Interviewer: The target is a bacterial Fe2OG dioxygenase domain-containing protein.

Target sequence: MKNNILLKDKSLLISGFKKLTIKLPPEIREAVKARNWSLLDQNAFRLCNNDGLIFNELKNFHNFEEIEHLINIRNYIDDEDGIWHDDGSRYLAFSLSLNFAPDSIAGGELFLRKKSNKNEIVTLSPLAFGEMIIFLTGQYNFEHKVGMVTKGERISLAGWCS

Starting minibinder sequence: MRRVRGVLIPEGKGPSRVIIFMDGEEVDVDLEEIYEHFPEFKELFKELLASDPFEALRALFEKYKELERRR

The two are predicted to dock like this:
Amino acid sequence: MKNNILLKDKSLLISGFKKLTIKLPPEIREAVKARNWSLLDQNAFRLCNNDGLIFNELKNFHNFEEIEHLINIRNYIDDEDGIWHDDGSRYLAFSLSLNFAPDSIAGGELFLRKKSNKNEIVTLSPLAFGEMIIFLTGQYNFEHKVGMVTKGERISLAGWCS
Amino acid sequence: MRRVRGVLIPEGKGPSRVIIFMDGEEVDVDLEEIYEHFPEFKELFKELLASDPFEALRALFEKYKELERRR
């Protein structure tokens, strides 16, 4: 599919990102509290598949056929987070926060910039449970990285729409 | 392409783990054990994670299966 025909929200093209609040089913919160990652993934898969809550919500901003997702838990992980990247062929990406105590997290910021203007960097601190950043990829001249977590635990459902 | 999902669980707060869901299986992979048996894979896995995390998960699943066959 062609990327410029698929974009539905022009304000997204200007800033490269938007913050959303997702009313998550209680099963997500319970799975995170229990650290039941298998149950969390099963629920995330349902939300991200066709007609799922996340799938339908993101269709308001961009057309796509599928979401690939993973659950990322970080709390002093290695330094691979220091590289800028653009997610290649995907159109839209998102980071859904599953943090109960975002104020206890140091580092773990999402950094976003245009590849044509690398000195202007948007910095987005970790968010509270159910808050999501959606952001554009290299298909729109954006790149991003997630900074190293230096304190606390950052739990996210990361996804890529293509 | 085979669909894959995963949970990346950090090394700093306990054993480094990746849970992988692929081909109707759920496997819980100990990265230190993988690196002990496939030392060259450690850098490859980090490179793949940075470029395409789903290719990284597929590659790790195959190493896990290879290690199971050796036991």
């Amino acid at each position: 599919m062609k990327n410029n025909i698929l974009l539905k929200d022009k304000s997204l093209l200007i800033s490269g990102f938007k913050k959303l609040t997702i009313k998550l089913p209680p099963e997500i919160r319970e799975a995170v509290k229990a650290r039941n990652w298998s149950l969390l993934d099963q629920n995330a898969f349902r939300l991200c598949n066709n007609d799922g809550l996340i799938f339908n919500e993101l269709k308001n901003f961009h057309n796509f056929e599928e979401i690939e997702h993973l659950i990322n838990i970080r709390n002093y992980i290695d330094d691979e987070d220091g590289i800028w990247h653009d997610d290649g062929s995907r159109y839209l990406a998102f980071s859904l926060s599953l943090n109960f105590a975002p104020d206890s997290i140091a580092g773990g910021e999402l950094f976003l910039r245009k590849k044509s203007n690398k000195n202007e960097i948007v910095t987005l601190s970790p968010l509270a449970f159910g808050e999501m950043i959606i952001f554009l990829t290299g298909q729109y001249n954006f790149e991003h990285k997630v900074g190293m977590v230096t304190k606390g635990e950052r739990i996210s459902l990361a996804g890529w729409c293509s | 392409m085979r669909r894959v999902r995963g949970v990346l669980i950090p090394e700093g707060k306990g054993p480094s783990r990746v849970i992988i869901f692929m081909d109707g299986e759920e496997v819980d992979v100990d990265l230190e054990e993988i690196y002990e048996h496939f030392p060259e894979f450690k850098e490859l896995f980090k490179e793949l994670l940075a470029s395409d995390p789903f290719e990284a998960l597929r590659a790790l699943f195959e190493k896990y299966k290879e290690l199971e066959r050796r036991r």

Designer: All the structures and outcomes here are computed predictions about the binding interface, not measurements.

Interviewer: Is the binder mutant with I9K and D52S worth pursuing?

Designer: No, it is predicted to bind far worse. In the binder's first strand, I9 rests against target W37, whereas lysine lies against target I73. Binder D52 gives up a salt bridge to target R90, which serine only grazes, and binder F54 loses target L70. Either the hydrophobic contact or the charge pair could matter, but they change together.

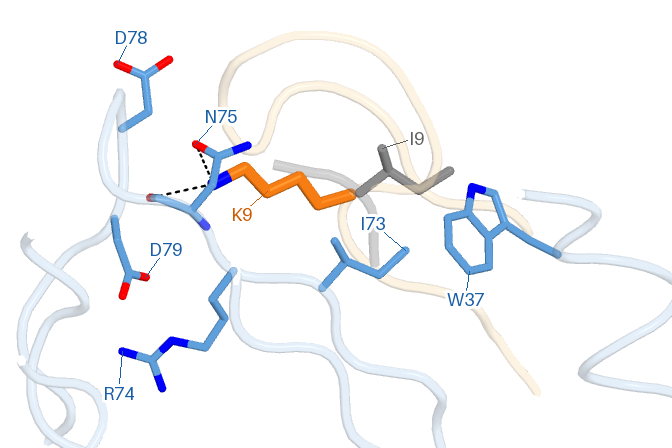
Binder mutation I9K, with the old side chain gray, the new one orange and target residues including W37 and I73 blue. The close-ups each come from a single predicted structure, whose polar contacts are dashed; the description keeps to bonds found in a majority of the models.

Interviewer: Does F54Y compromise recognition of the target?

Designer: Yes, predicted recognition suffers badly. From the binder's third helix, F54 nestles against target E68, H69, L70 and W160. Tyrosine gains a hydrogen bond to the H69 backbone but leaves L70 and W160. Its extra hydroxyl may be hard to accommodate in this partly hydrophobic patch.

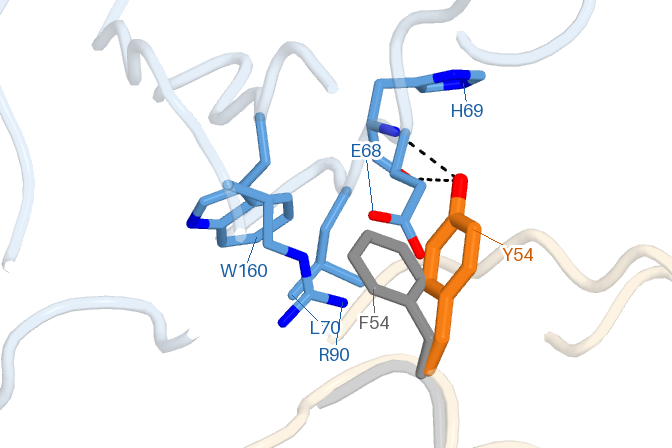
Binder mutation F54Y with target E68, H69, L70 and W160.

Interviewer: Verdict on K46L?

Designer: Neutral in the prediction, so the starting design remains our baseline. Neither lysine nor leucine makes a lasting target contact from this spot in the binder's second helix, which may be why removing the charge matters little.

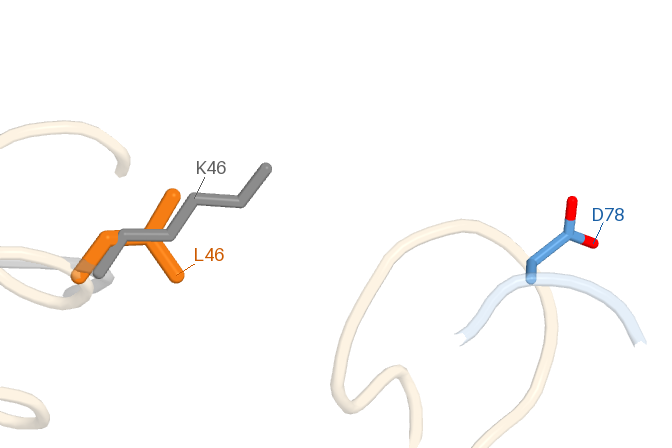
Binder mutation K46L with target D78.

Interviewer: Does binding rise after P53N?

Designer: No, it is expected to stay flat. P53, in the binder's third helix, touches target L70 and W160, while asparagine keeps only L70. That particular contact with W160 appears dispensable.

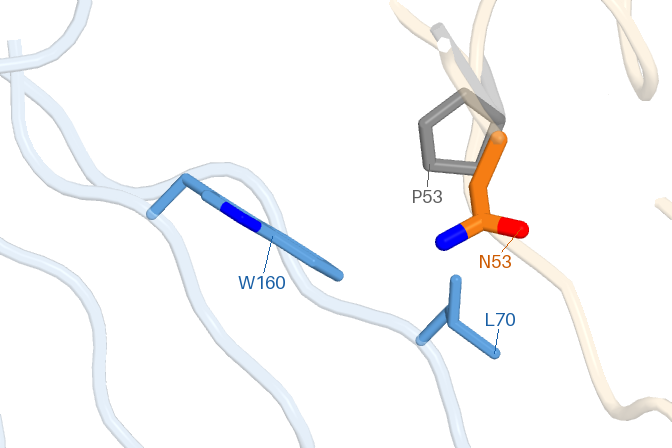
Binder mutation P53N with target L70 and W160.

Interviewer: Is G6Y worth pursuing for binding?

Designer: No, modelled binding is much worse. G6, in the binder's first strand, makes a backbone hydrogen bond with target I71. With tyrosine, the binder cannot be placed reliably on the target. I infer that there is too little room for a large ring where the two backbones meet.

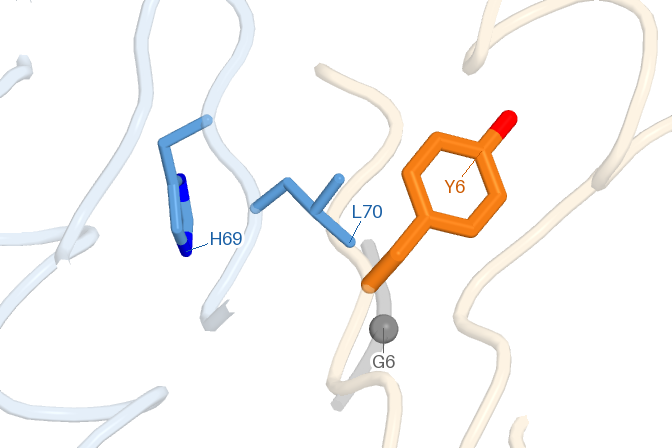
Binder mutation G6Y with target H69 and L70.

Interviewer: Does P10R compromise recognition?

Designer: No, predicted recognition is essentially unaffected. The binder's loop proline lies against target I73, R74 and N75. Arginine instead makes backbone hydrogen bonds with I73 and N75, and binder I9 also picks up I73. However, it brings a positive charge near target R74, which may cancel those gains.

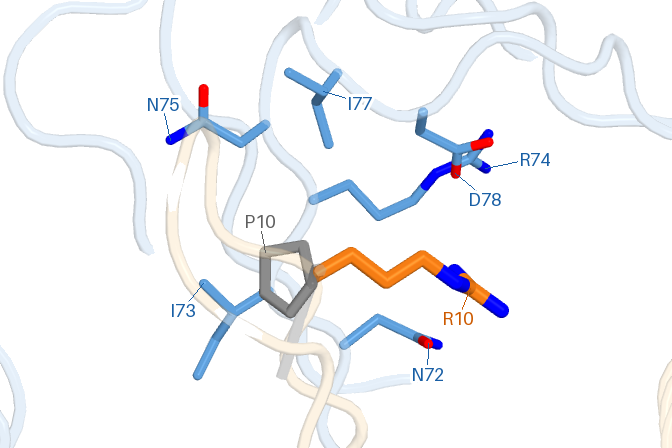
Binder mutation P10R with target I73, R74 and N75.

Interviewer: What is the verdict on I9E with D52T?

Designer: Strongly detrimental, by the prediction. Binder position 9 trades target W37 for contact with I73 and a salt bridge to R35. Threonine at binder position 52 loses the bridge to target R90 and finds no stable replacement. Both mutants that alter this pair fare poorly, though neither shows which position is responsible.

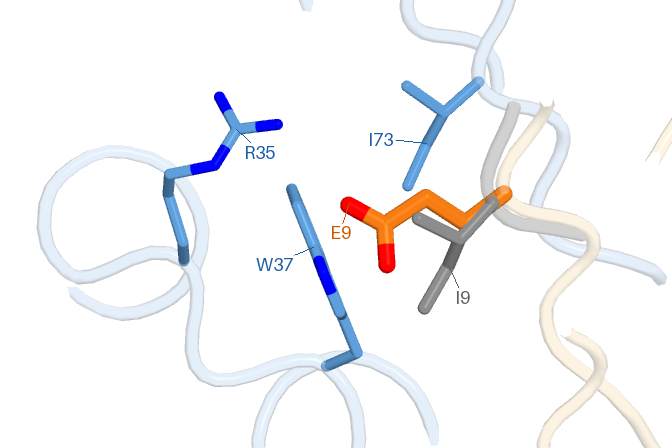
Binder mutation I9E with target R35, W37 and I73.

Interviewer: Tell me whether binding rises with R5F and P10K.

Designer: No, computed binding falls sharply. In the baseline, binder R5 reaches from the first strand across target D41, F45 and H69, forming a salt bridge with D41, while binder P10 touches target I73 through N75. The mutant has no trustworthy bound arrangement. Since position 10 tolerates arginine, I suspect the loss of R5, but this pair cannot establish that.

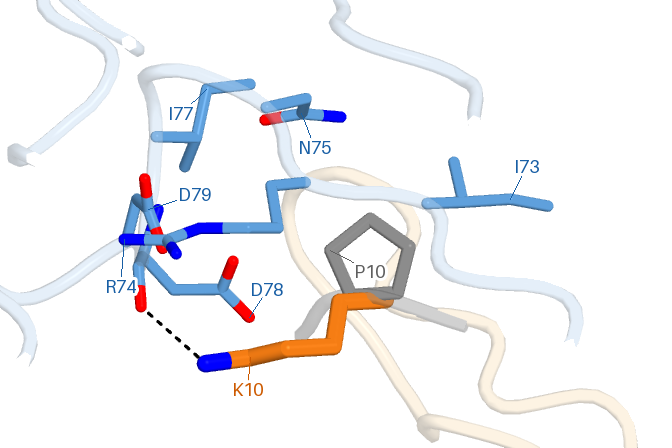
Binder mutation P10K with target I73, R74 and N75.

Interviewer: Is R5Y with I9L worth taking further?

Designer: No, it is expected to bind far worse. Tyrosine cannot reproduce arginine's salt bridge to target D41, and leucine reshapes the side chain that meets target W37. The binder's placement becomes uncertain, so there are no new contacts to help apportion blame.

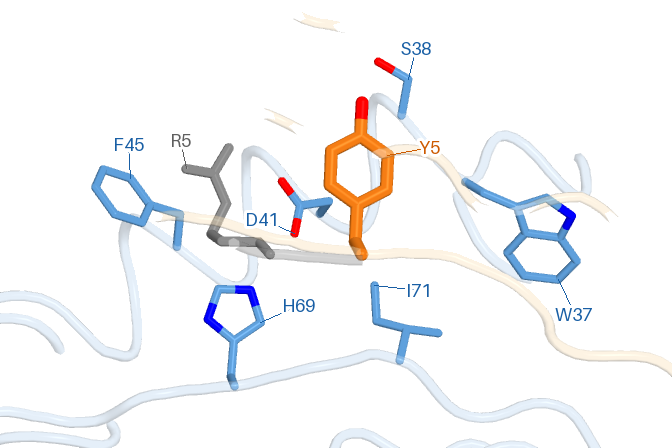
Binder mutation R5Y, laid onto the baseline's pose, with target W37, D41, F45 and H69.

Interviewer: Do R5Q and K46R together compromise recognition?

Designer: Yes, severely in the prediction. Glutamine is polar but lacks the charge that pairs binder R5 with target D41, while binder K46 has no persistent contact to lose. No dependable complex emerges, so the missing charge pair is only a plausible explanation.

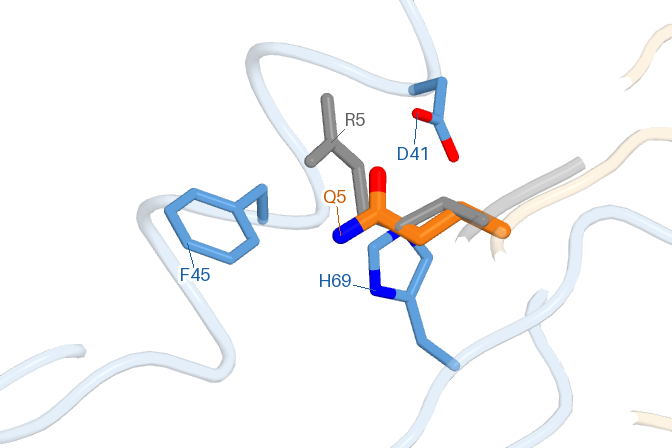
Binder mutation R5Q with target D41, F45 and H69.

Interviewer: And the verdict on K46R alone?

Designer: Neutral for predicted binding. Arginine forms a salt bridge with target E80 where lysine has no steady partner, yet this brings no clear benefit. It does point to R5Q as the damaging mutation in the previous mutant.

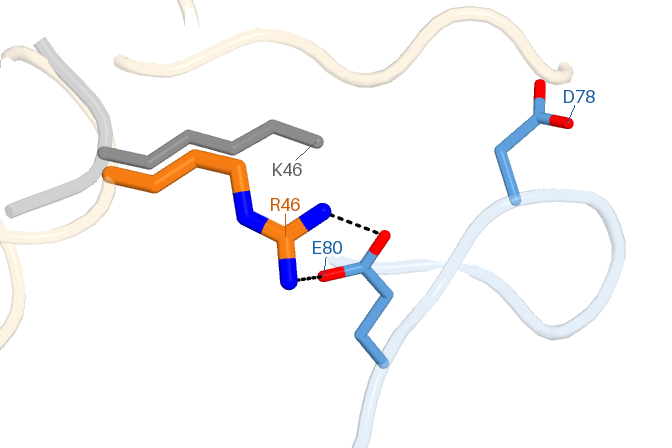
Binder mutation K46R with target D78 and E80.

Interviewer: Does binding rise after P10E and F54M?

Designer: No, modelled binding stays level. Glutamate in the binder's loop makes a salt bridge with target R74 and a backbone hydrogen bond with I73. Methionine retains only target E68 among phenylalanine's partners, and binder P53 loses target L70. Gains may offset losses, or both mutations may simply be tolerated.

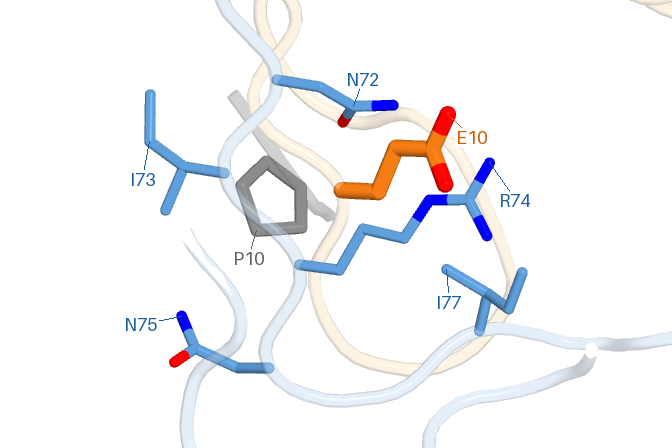
Binder mutation P10E with target I73, R74 and N75.

Interviewer: Is the R5M and I9V mutant worth pursuing?

Designer: No, its predicted binding is much weaker, and it finds no convincing position on the target. Methionine offers a long side chain but no charge for target D41, and valine shortens the one that meets target W37. The effects are not separated, but every mutant lacking binder R5 has fared very poorly.

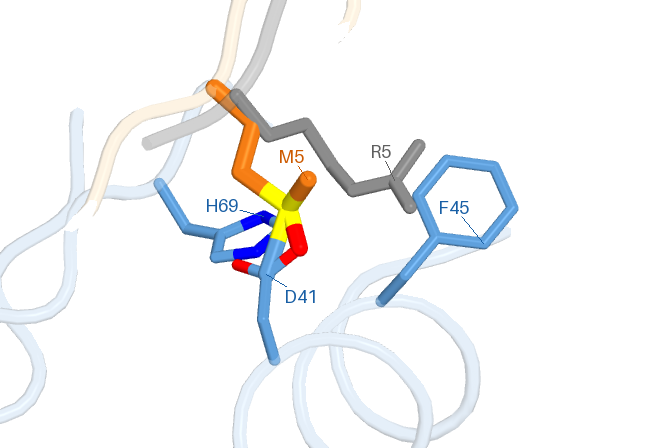
Binder mutation R5M with target D41, F45 and H69.

Interviewer: Does V7I compromise recognition?

Designer: Yes, predicted recognition is worse, so the baseline is still the starting design. Both valine and isoleucine sit against target W37 and I71 from the binder's first strand. The contacts don't explain the decline, though the extra carbon may crowd a snug site.

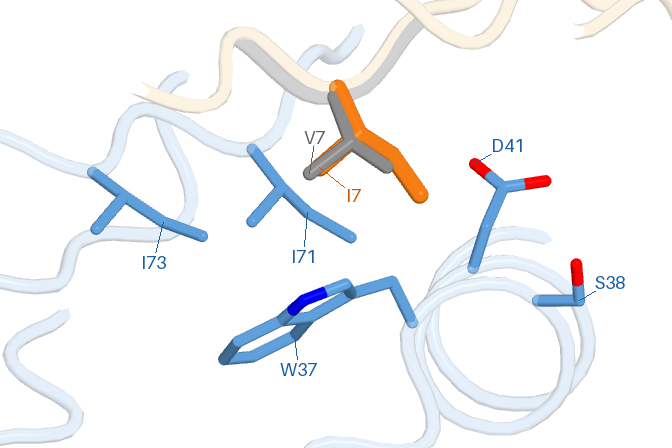
Binder mutation V7I with target W37 and I71.

Interviewer: Verdict on F21K with F54L?

Designer: Beneficial in the prediction, and both mutations enter the baseline. F21, in the binder's second strand, touches target S38 and D41, while lysine holds no consistent contact in this model. Binder L54 keeps target E68 and W160 but releases H69 and L70.

Elsewhere, hydrogen bonds appear from binder R3 to target N49, from the binder's V4 backbone to target E68, and between the backbones of binder G6 and target H69. Binder P53 loses target L70. The first strand may settle more favorably, but neither mutation can take the credit alone.

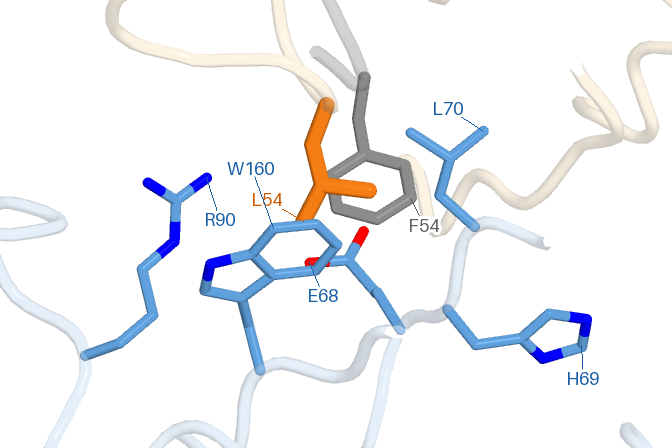
Binder mutation F54L with target E68, H69, L70 and W160.

Interviewer: Does binding rise when E11R is added?

Designer: Yes, it is predicted to rise, and this mutant becomes the baseline. E11, in a binder loop, has no regular partner. Arginine lies against target D78 and makes backbone hydrogen bonds to N75 and D78. Replacing a negative charge with a positive one plausibly suits this acidic neighborhood.

Binder K46 also meets target E80 and binder P53 regains target L70, while the hydrogen bonds just gained by binder R3, V4 and G6 disappear.

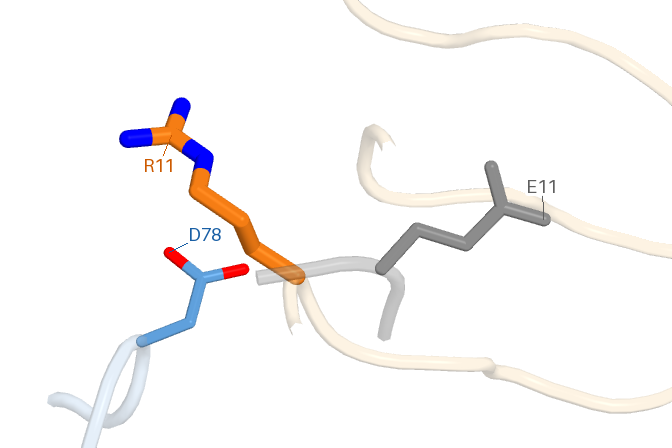
Binder mutation E11R with target D78.

Interviewer: Is V7G worth pursuing on that baseline?

Designer: No, computed binding is far worse, and the binder has no reliable placement. Glycine removes the side chain that meets target W37 and I71, and it may also loosen the strand. Together with V7I, this suggests that valine's size fits the site closely.

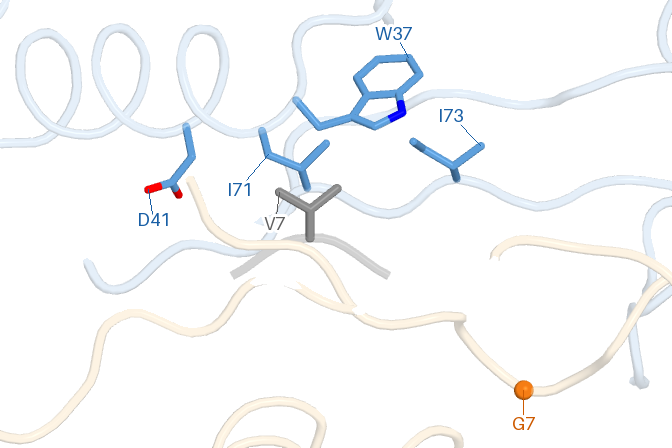
Binder mutation V7G, laid onto the baseline's pose, with target W37 and I71.

Interviewer: Which design comes out best overall?

Designer: The one carrying F21K, F54L and E11R. It is predicted to bind far better than the start, with a confidently modelled interface.

Final sequence: MRRVRGVLIPRGKGPSRVIIKMDGEEVDVDLEEIYEHFPEFKELFKELLASDPLEALRALFEKYKELERRR

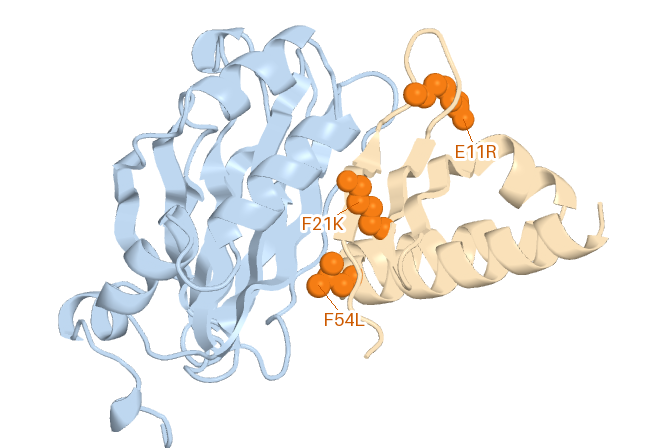
The final complex, with the target pale blue, the binder pale orange and the side chains changed by E11R, F21K and F54L as orange spheres.

Interviewer: What does this target want from a binder?

Designer: The predictions favor a binder strand paired with the target's own, through backbone bonds from binder G6 and L8 to target I71 and I73. Along that binder strand, they favor arginine at 5 for target D41, glycine at 6, and valine at 7 against target W37 and I71. Hydrophobic I9 and acidic D52 on the binder, facing target W37 and R90 respectively, are best kept, although neither is tested alone.

Around this core, they favor binder R11 beside target D78, and the combination of K21 with L54, whose aliphatic side chain meets target E68 and W160. In the final model, binder K21 does form a salt bridge with target D41, as do binder K46 with target E80 and binder R58 with target E68. Binder positions 10, 46 and 53 accept some substitutions without a predicted gain.

The predictions argue against replacing binder R5, putting a large ring at 6, enlarging or removing the side chain at 7, changing 9 and 52 together, or placing tyrosine at 54.